# Minibinder substitutions against a GNAT family N-acetyltransferase

The target is a GNAT family N-acetyltransferase from Alphaproteobacteria.

Target sequence: MQITRWTADDLTAHRDALAEILHACVHAGASVGFVLPHPMTEARAFWDNLKQPIKAGERALFVATQDNRPVGTAQLVMATPANQPHRAEVSKVLVHPDARRQGIARALMQTLETHARAHGKTLLTLDTRTGDVAEPLYTALGFQTAGVIPGYCLSPDHRTLDATTYMYKSLA

Starting binder, 80 residues: MKKKFKLEEVSDEPEASEEILEYVQEVLEEFKSKGYTEPKTYRAPFGDIQVFYGSAGKLFAIVNEDSGPIYILKVEELEQ

Structure prediction before any mutation:
Amino acid sequence: MQITRWTADDLTAHRDALAEILHACVHAGASVGFVLPHPMTEARAFWDNLKQPIKAGERALFVATQDNRPVGTAQLVMATPANQPHRAEVSKVLVHPDARRQGIARALMQTLETHARAHGKTLLTLDTRTGDVAEPLYTALGFQTAGVIPGYCLSPDHRTLDATTYMYKSLA
Amino acid sequence: MKKKFKLEEVSDEPEASEEILEYVQEVLEEFKSKGYTEPKTYRAPFGDIQVFYGSAGKLFAIVNEDSGPIYILKVEELEQ
């Protein structure tokens, strides 16, 4: 398993494989900004829309590959408001359900933190659905809970409004 | 002795060894017997064990192994 930072050209070349990861995660119940129904055309469109932000350096995309297949992703949102040049946001930490149990999520997070430090970031922020198993992973990686916002996002099956837990890590 | 906790591995890591899981049982017994509600960190031969309640109130044990893996165990108290 290797983790590399992908360019916009890498994204374009492998867009369908990334769409499969997103599609599989949403259908497994992940709360990553989508609800069901989530057709493959929507998953493809998400990645198509990231080409220009990645080319512009506004987002850094990290992809875990096994046998030349993408199996996980993480993004670092570098473009922040002008009064927040020191902050980056962690987004779309995804591991294909069939590739779990191999330390991929931990490795993706460690890689993006190294990248953030190398680019002068001193604060990482993220939010995750309250109760998700990602929260203890982020805690283990040194993130602290800032708070919980109830009723934050619609569940993928439309049955509930779920809370989100905001977390941060100082890199200073 | 009889295990007091059901441990569900929810991490994206390979399965934790039985030695690790047995050590976590002992740490959880101490954490619960002391009535802690704040996070506590315990040193084990293979790494650190952190016990805490997540934002949804669920009890977790994290094993940060010195060799690199981070095991995340969701904890449920068993009847006894």

Nothing here is measured in a lab: every structure is a prediction, and every effect is computed.

1. F52W/N64G/P69E ranks about the same as the starting design, which remains the running best. The binder's strand residue F52 rests against target P136 and T139, and the larger tryptophan also reaches E135. G64 gives up a faint contact with target A140, E69 grazes target R106 as the proline did, and binder P14 leaves target Q102. The extra aromatic surface brings no net gain in this combination.

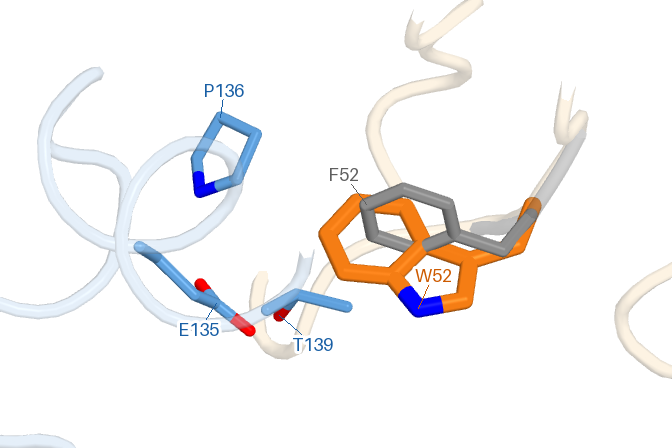
F52W beside target E135, P136 and T139, with the old side chain gray, the new one orange and target residues blue. The close-ups each come from a single predicted structure, whose polar contacts are dashed; a bond that most other predictions lack is treated as absent in the text.

2. E15R/F52I/E65K ranks better and becomes the running best. The smaller I52 only brushes target T139, giving up the ring's packing against P136. Loop residue 15 loses its faint contact with target R101, and strand residue 65 has no lasting contact as either glutamate or lysine. Binder E9 also loses its salt bridge to R101. The contacts do not explain the gain, though they suggest that position 52 needs no aromatic ring.

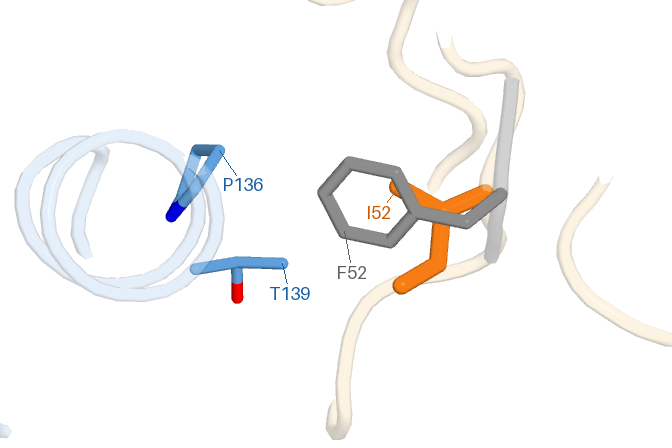
F52I with target P136 and T139.

3. With E13N/I72R, the modelled interaction gets far weaker, and the mutant is dropped. It has no reliable placement on the target. In the running best, binder loop residue E13 forms a salt bridge with target R106, and strand residue I72 lies against target P136 and L137. Asparagine removes the charge from that pair, while arginine brings a charge to a nonpolar patch. Either could be responsible.

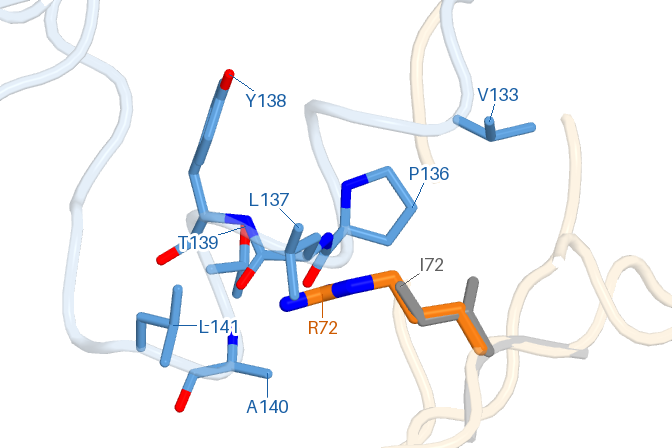
I72R laid onto the earlier design's pose, with target V133 and P136 through L141.

4. A56S/N64K is computed to be favorable, and both substitutions join the running best. On its binder strand, K64 keeps the hydrogen bond that N64 makes to the backbone of target A140 and adds packing against that residue, plausibly through lysine's long aliphatic stem. Loop residue 56 skims target T130 and G131 both before and after. The visible gain is at 64, but neither substitution is tested alone.

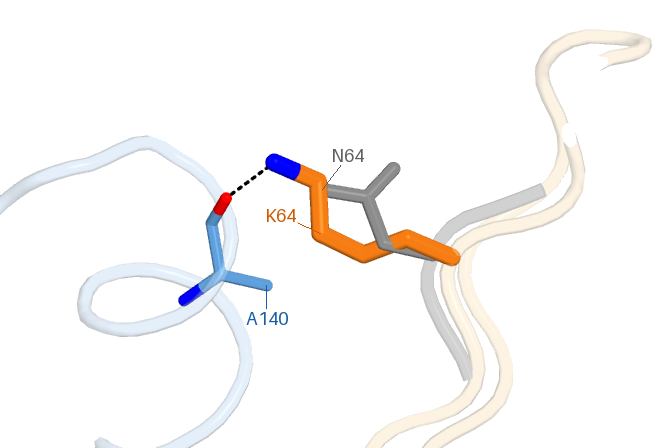
N64K next to target A140.

5. P14L/K58S ranks worse and is not kept. Binder loop residue P14 nestles against target R101 and Q102, whereas L14 trades that packing for a backbone-to-backbone hydrogen bond with R101. The shorter S58 loses lysine's light touch on target G131, and binder D12 no longer sits against target A105. Proline restricts the backbone, so it may help hold this loop in a shape that fits the target.

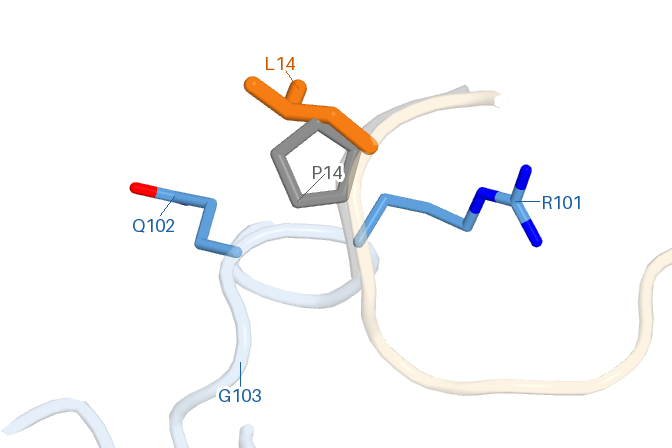
P14L with target R101, Q102 and G103.

6. R15Y/F60L/P69M is computed to be strongly unfavorable, so the running best stands. Y15 replaces a like-charge approach to target R101 with packing, strand residue L60 still meets target P136, and M69 stays marginal at target R106. Elsewhere, binder S55 loses its backbone hydrogen bond to target E135 and its hold on T165. Leucine may cover P136 less well than a phenylalanine ring, but the cause is not isolated.

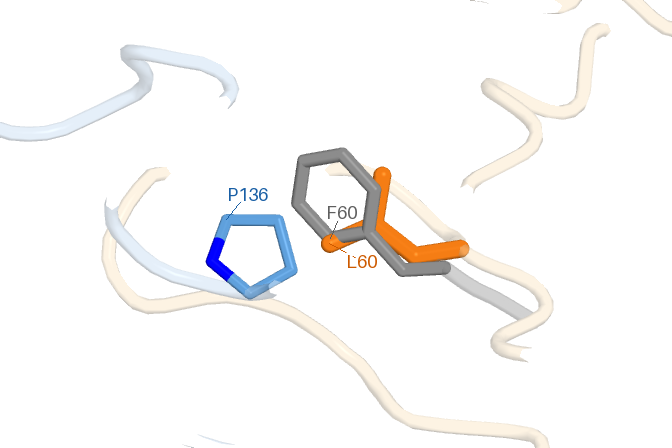
F60L against target P136.

7. V24A/G54M/S56A is computed to be neutral and is not carried forward. Methionine gives binder strand position 54 a side chain that lies across target E135 and P136. Its neighbor S55 loses the same contacts as in mutant 6, so gain and loss may cancel, or those S55 contacts may matter little. A56 skims target T130 and G131 as serine did, and helix position 24 stays clear of the target.

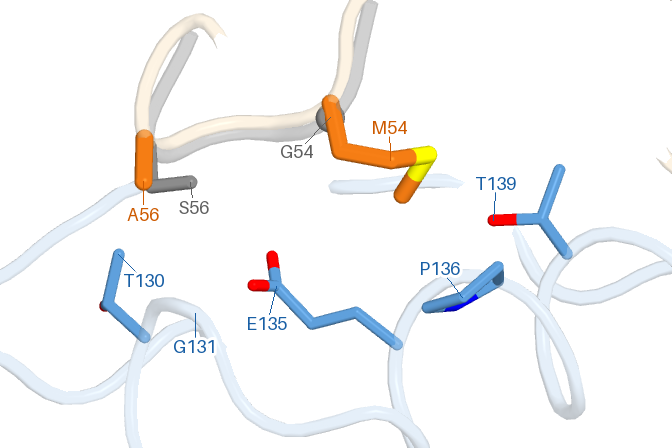
G54M and S56A with target T130, G131, E135, P136 and T139.

8. E9Q/S56A/K64Q ranks far worse and is discarded. Q9 retains the backbone hydrogen bond to target R101 but has no negative charge for this arginine-rich region. Q64 still bonds to the backbone of target A140, without lysine's packing. Binder D12 slips off target A105, while E13 gains packing with R106. Since S56A also appears in the neutral mutant 7, the other substitutions are likelier causes, although these modest contact changes hardly explain so large a drop.

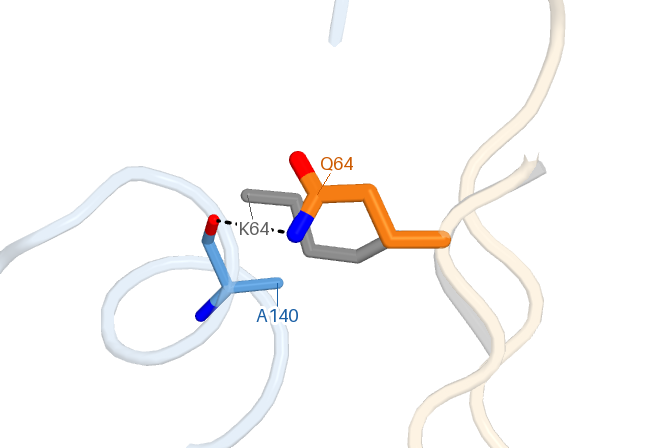
K64Q next to target A140.

9. With R15E/V24A/A61V, the modelled interaction gets stronger, and this mutant becomes the running best. Restoring glutamate at binder position 15 removes a positive charge near target R101, which plausibly relieves repulsion, though E15 itself makes only slight contact. Neither helix position 24 nor strand position 61 steadily touches the target, so any contribution from them is probably indirect. Binder I70 gains packing with target L137, and E9 now meets R101 through a salt bridge instead of a backbone hydrogen bond.

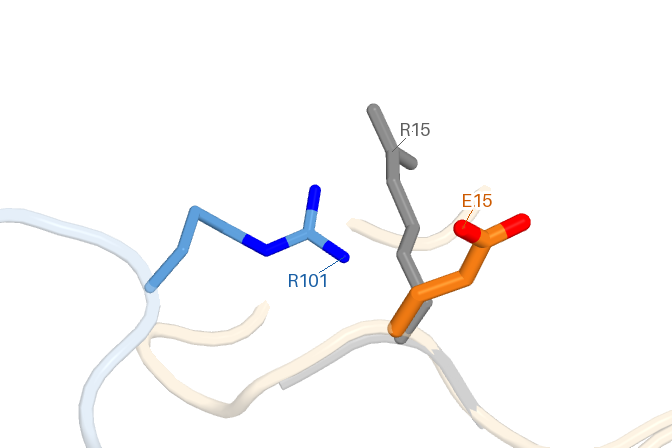
R15E near target R101.

10. E13S/F60M/K64T ranks far worse and is set aside. The prediction finds no dependable binding position. Serine cannot reproduce binder E13's salt bridge to target R106, methionine replaces the rigid ring on target P136 with a flexible chain, and threonine may be too short to reach the backbone of target A140. With all these sites changed together, the loss cannot be assigned to one.

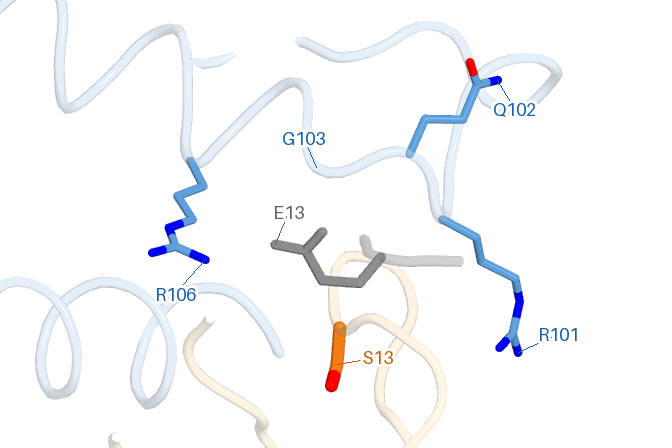
E13S with target R101, Q102, G103 and R106.

11. For E13D/I52Y/I70W, the modelled interaction gets much weaker, and the running best is retained. D13 preserves the salt bridge to target R106 but loses the backbone hydrogen bond to R101. Y52 adds packing with target P136 and T139 and a hydrogen bond to T139. On the binder's last strand, W70 keeps isoleucine's contacts with target R106, A140 and L141 but misses L137. Binder D12, P14 and K58 each lose a contact too, suggesting that the shorter acid or the bulkier rings disturb the overall fit.

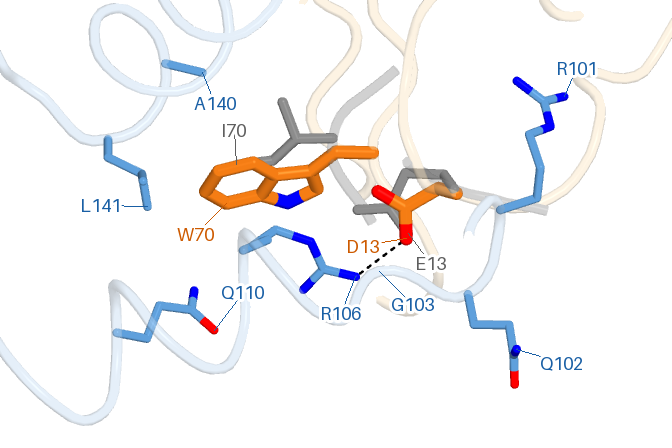
I70W and E13D with target R101 through G103, R106, Q110, A140 and L141.

12. E9N/E13K/E15R is computed to be highly unfavorable and is not adopted. No trustworthy complex emerges. The substitutions remove the binder's salt bridges from E9 to target R101 and from E13 to R106, and put positive charges in the loop that faces those arginines. Repulsion is a reasonable inference. E15R is also part of the favorable mutant 2, so it is unlikely to explain the drop alone.

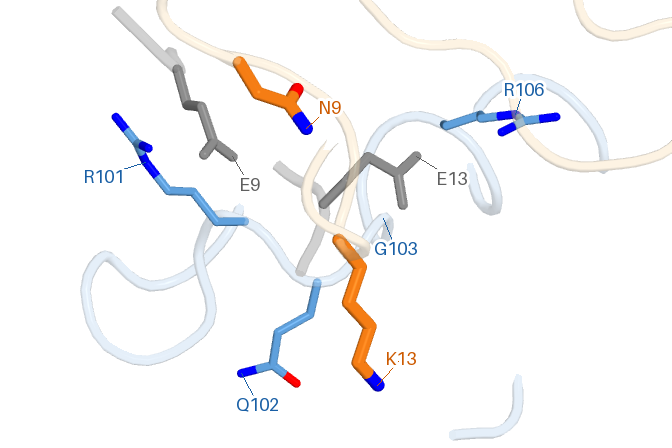
E13K and E9N with target R101, Q102, G103 and R106.

13. D12Q/K58M/F60E ranks far worse and goes no further. Binder D12 fits into the target loop spanning R100 to G103 and hydrogen bonds to the backbone of I104 and A105, at the start of a helix. Such exposed backbone NH groups suit a short, negatively charged side chain. The longer, neutral Q12 stays on the loop but loses the bonds to I104 and A105. M58 cannot make lysine's hydrogen bond to the backbone of target G131, and E60 sets a charge against nonpolar P136.

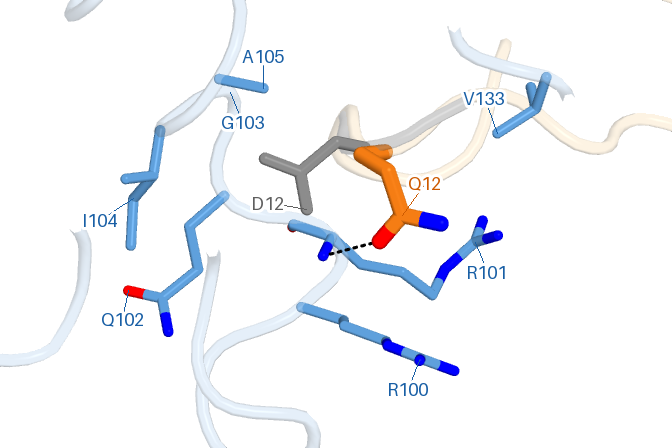
D12Q with target R100 through A105 and V133.

14. S56W/I72L is computed to be unfavorable, leaving the running best unchanged. W56 presses against target T130, G131 and E135, which serine only grazes, and L72 keeps isoleucine's contacts with target P136 and L137. However, binder K58 loses its hydrogen bond to G131 and I70 parts from L137. The bulky ring or leucine's different branching may displace these neighbors.

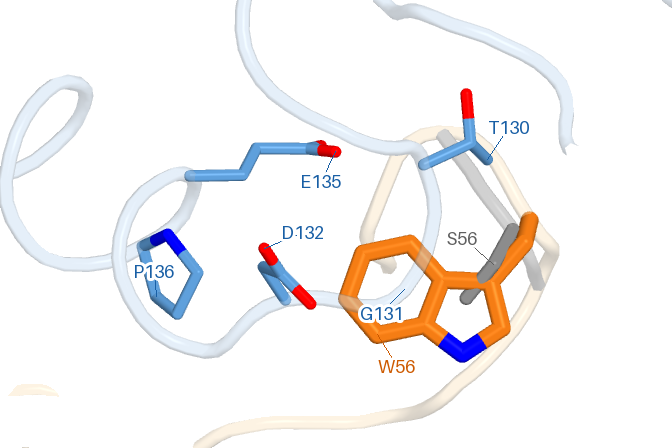
S56W with target T130, G131, D132, E135 and P136.

15. With S56P/I72A, the modelled interaction gets far weaker, and neither substitution is kept. The small A72 still touches target P136 but cannot reach L137, and binder I70 loses L137 as well, probably leaving this hydrophobic patch underfilled. P56 has no stable contact and may reshape its loop, since nearby S55 loses packing with target T165 and K58 its bond to G131. New packing between binder I52 and target T139 does not compensate.

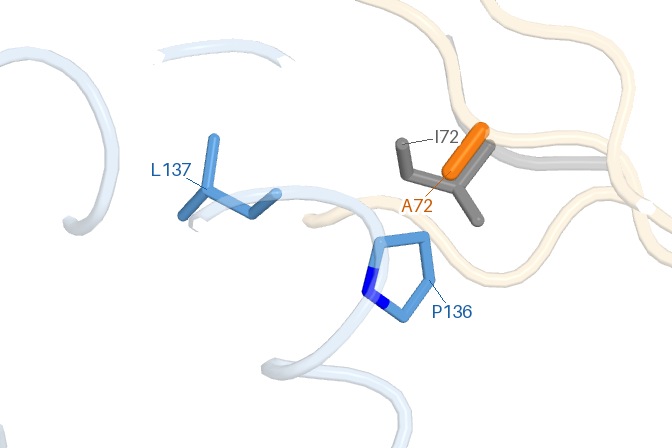
I72A with target P136 and L137.

16. E9R/D12A/F60I ranks far worse and is dropped. The binder has no convincing placement. R9 turns a salt bridge with target R101 into a potential like-charge pair, A12 lacks the carboxylate that bonds to the backbone of target R101, I104 and A105, and I60 removes the ring from target P136. Losing the aspartate looks chemically the most serious, but this mutant cannot separate the effects.

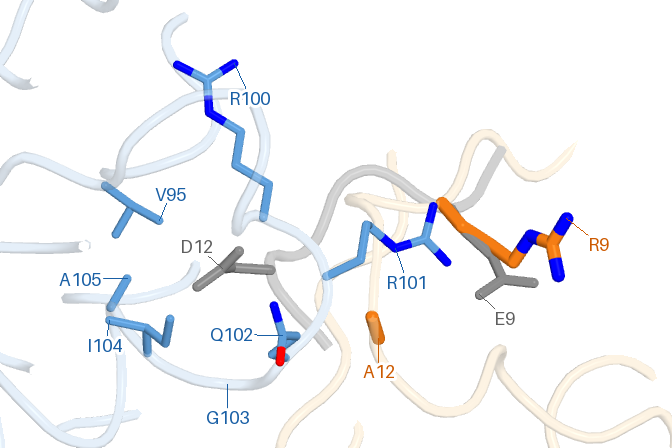
D12A and E9R laid onto the earlier design's pose, with target V95 and R100 through A105.

17. K64F/G68V is computed to be strongly unfavorable, and the running best holds. F64 has no side-chain donor for the backbone of target A140 and makes only glancing contact there. At strand position 68, valine trades glycine's backbone hydrogen bond to target R106 for packing. Binder P69 gains contact with A140, but D12 loses target A105, P14 loses Q102 and K58 loses G131. These scattered losses suggest that the binder shifts to accommodate the added bulk.

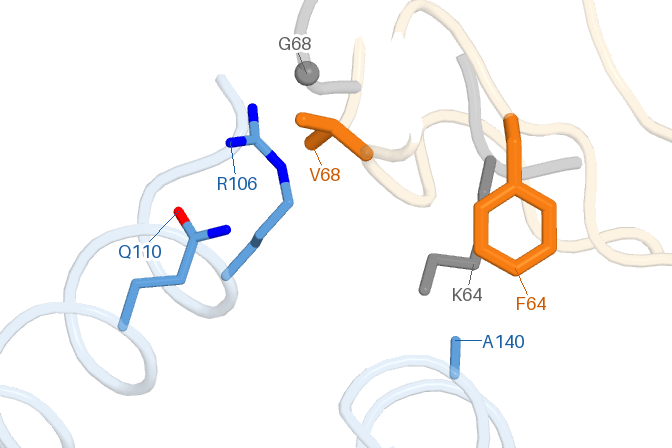
G68V and K64F with target R106, Q110 and A140.

18. S11Q/G68Y ranks far worse and is not taken up. Y68 lies against target R106 and hydrogen bonds to Q110, replacing glycine's backbone bond to R106. Loop residue 11 moves its faint contact from target R101 to L137. Binder E9 and E13 gain packing with the target arginines, but D12 loses its hydrogen bonds to I104 and A105, and E13 its backbone bond to R101. Either substitution may pull the acidic loop out of its seat.

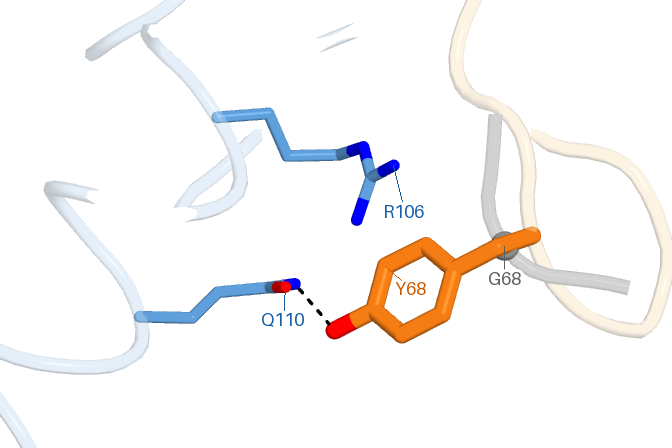
G68Y with target R106 and Q110.

The overall best is mutant 9, which differs from the start by V24A/F52I/A56S/A61V/N64K/E65K. It ranks far better than the starting design, and its interface is predicted with confidence.

Final sequence: MKKKFKLEEVSDEPEASEEILEYAQEVLEEFKSKGYTEPKTYRAPFGDIQVIYGSSGKLFVIVKKDSGPIYILKVEELEQ

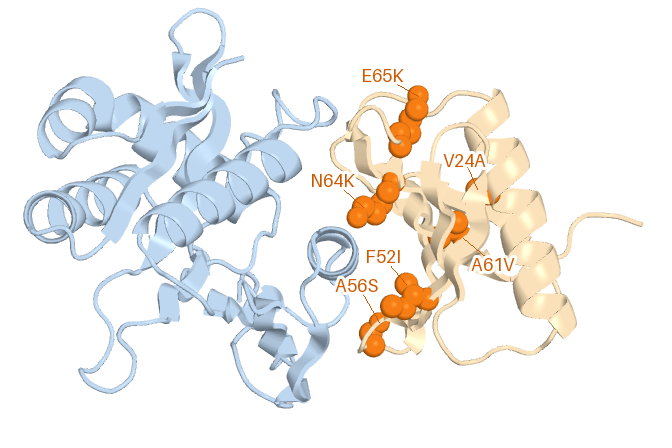
The whole final complex, with the target pale blue, the binder pale orange and the side chains that differ from the start as orange spheres.

Every mutant combines substitutions, so preferences at single positions are inferences. The predictions favor an acidic binder loop against the target's R100 to R106 segment. It needs aspartate at 12 for the backbone at the helix start and glutamate at 13 for R106, supported by E9 facing R101 and P14 against Q102. Every mutant that changes D12 or E13 ranks far worse.

The predictions also favor a closely fitted hydrophobic sheet over the target helix carrying P136, L137, T139, A140 and L141. Binder F60, I62, I70 and I72 supply it, while position 52 can make do with isoleucine. Around its edge, K58 and K64 bond to the backbone of target G131 and A140, S55 meets E135 and T165, and glycine at 68 lets the binder backbone approach R106.

The changes to avoid, by these predictions, are positive charge in the acidic loop, charged or undersized side chains in the hydrophobic patch, and added bulk at 56, 68 or 70. New contacts from large side chains repeatedly come with the loss of existing hydrogen bonds, and those mutants rank no better.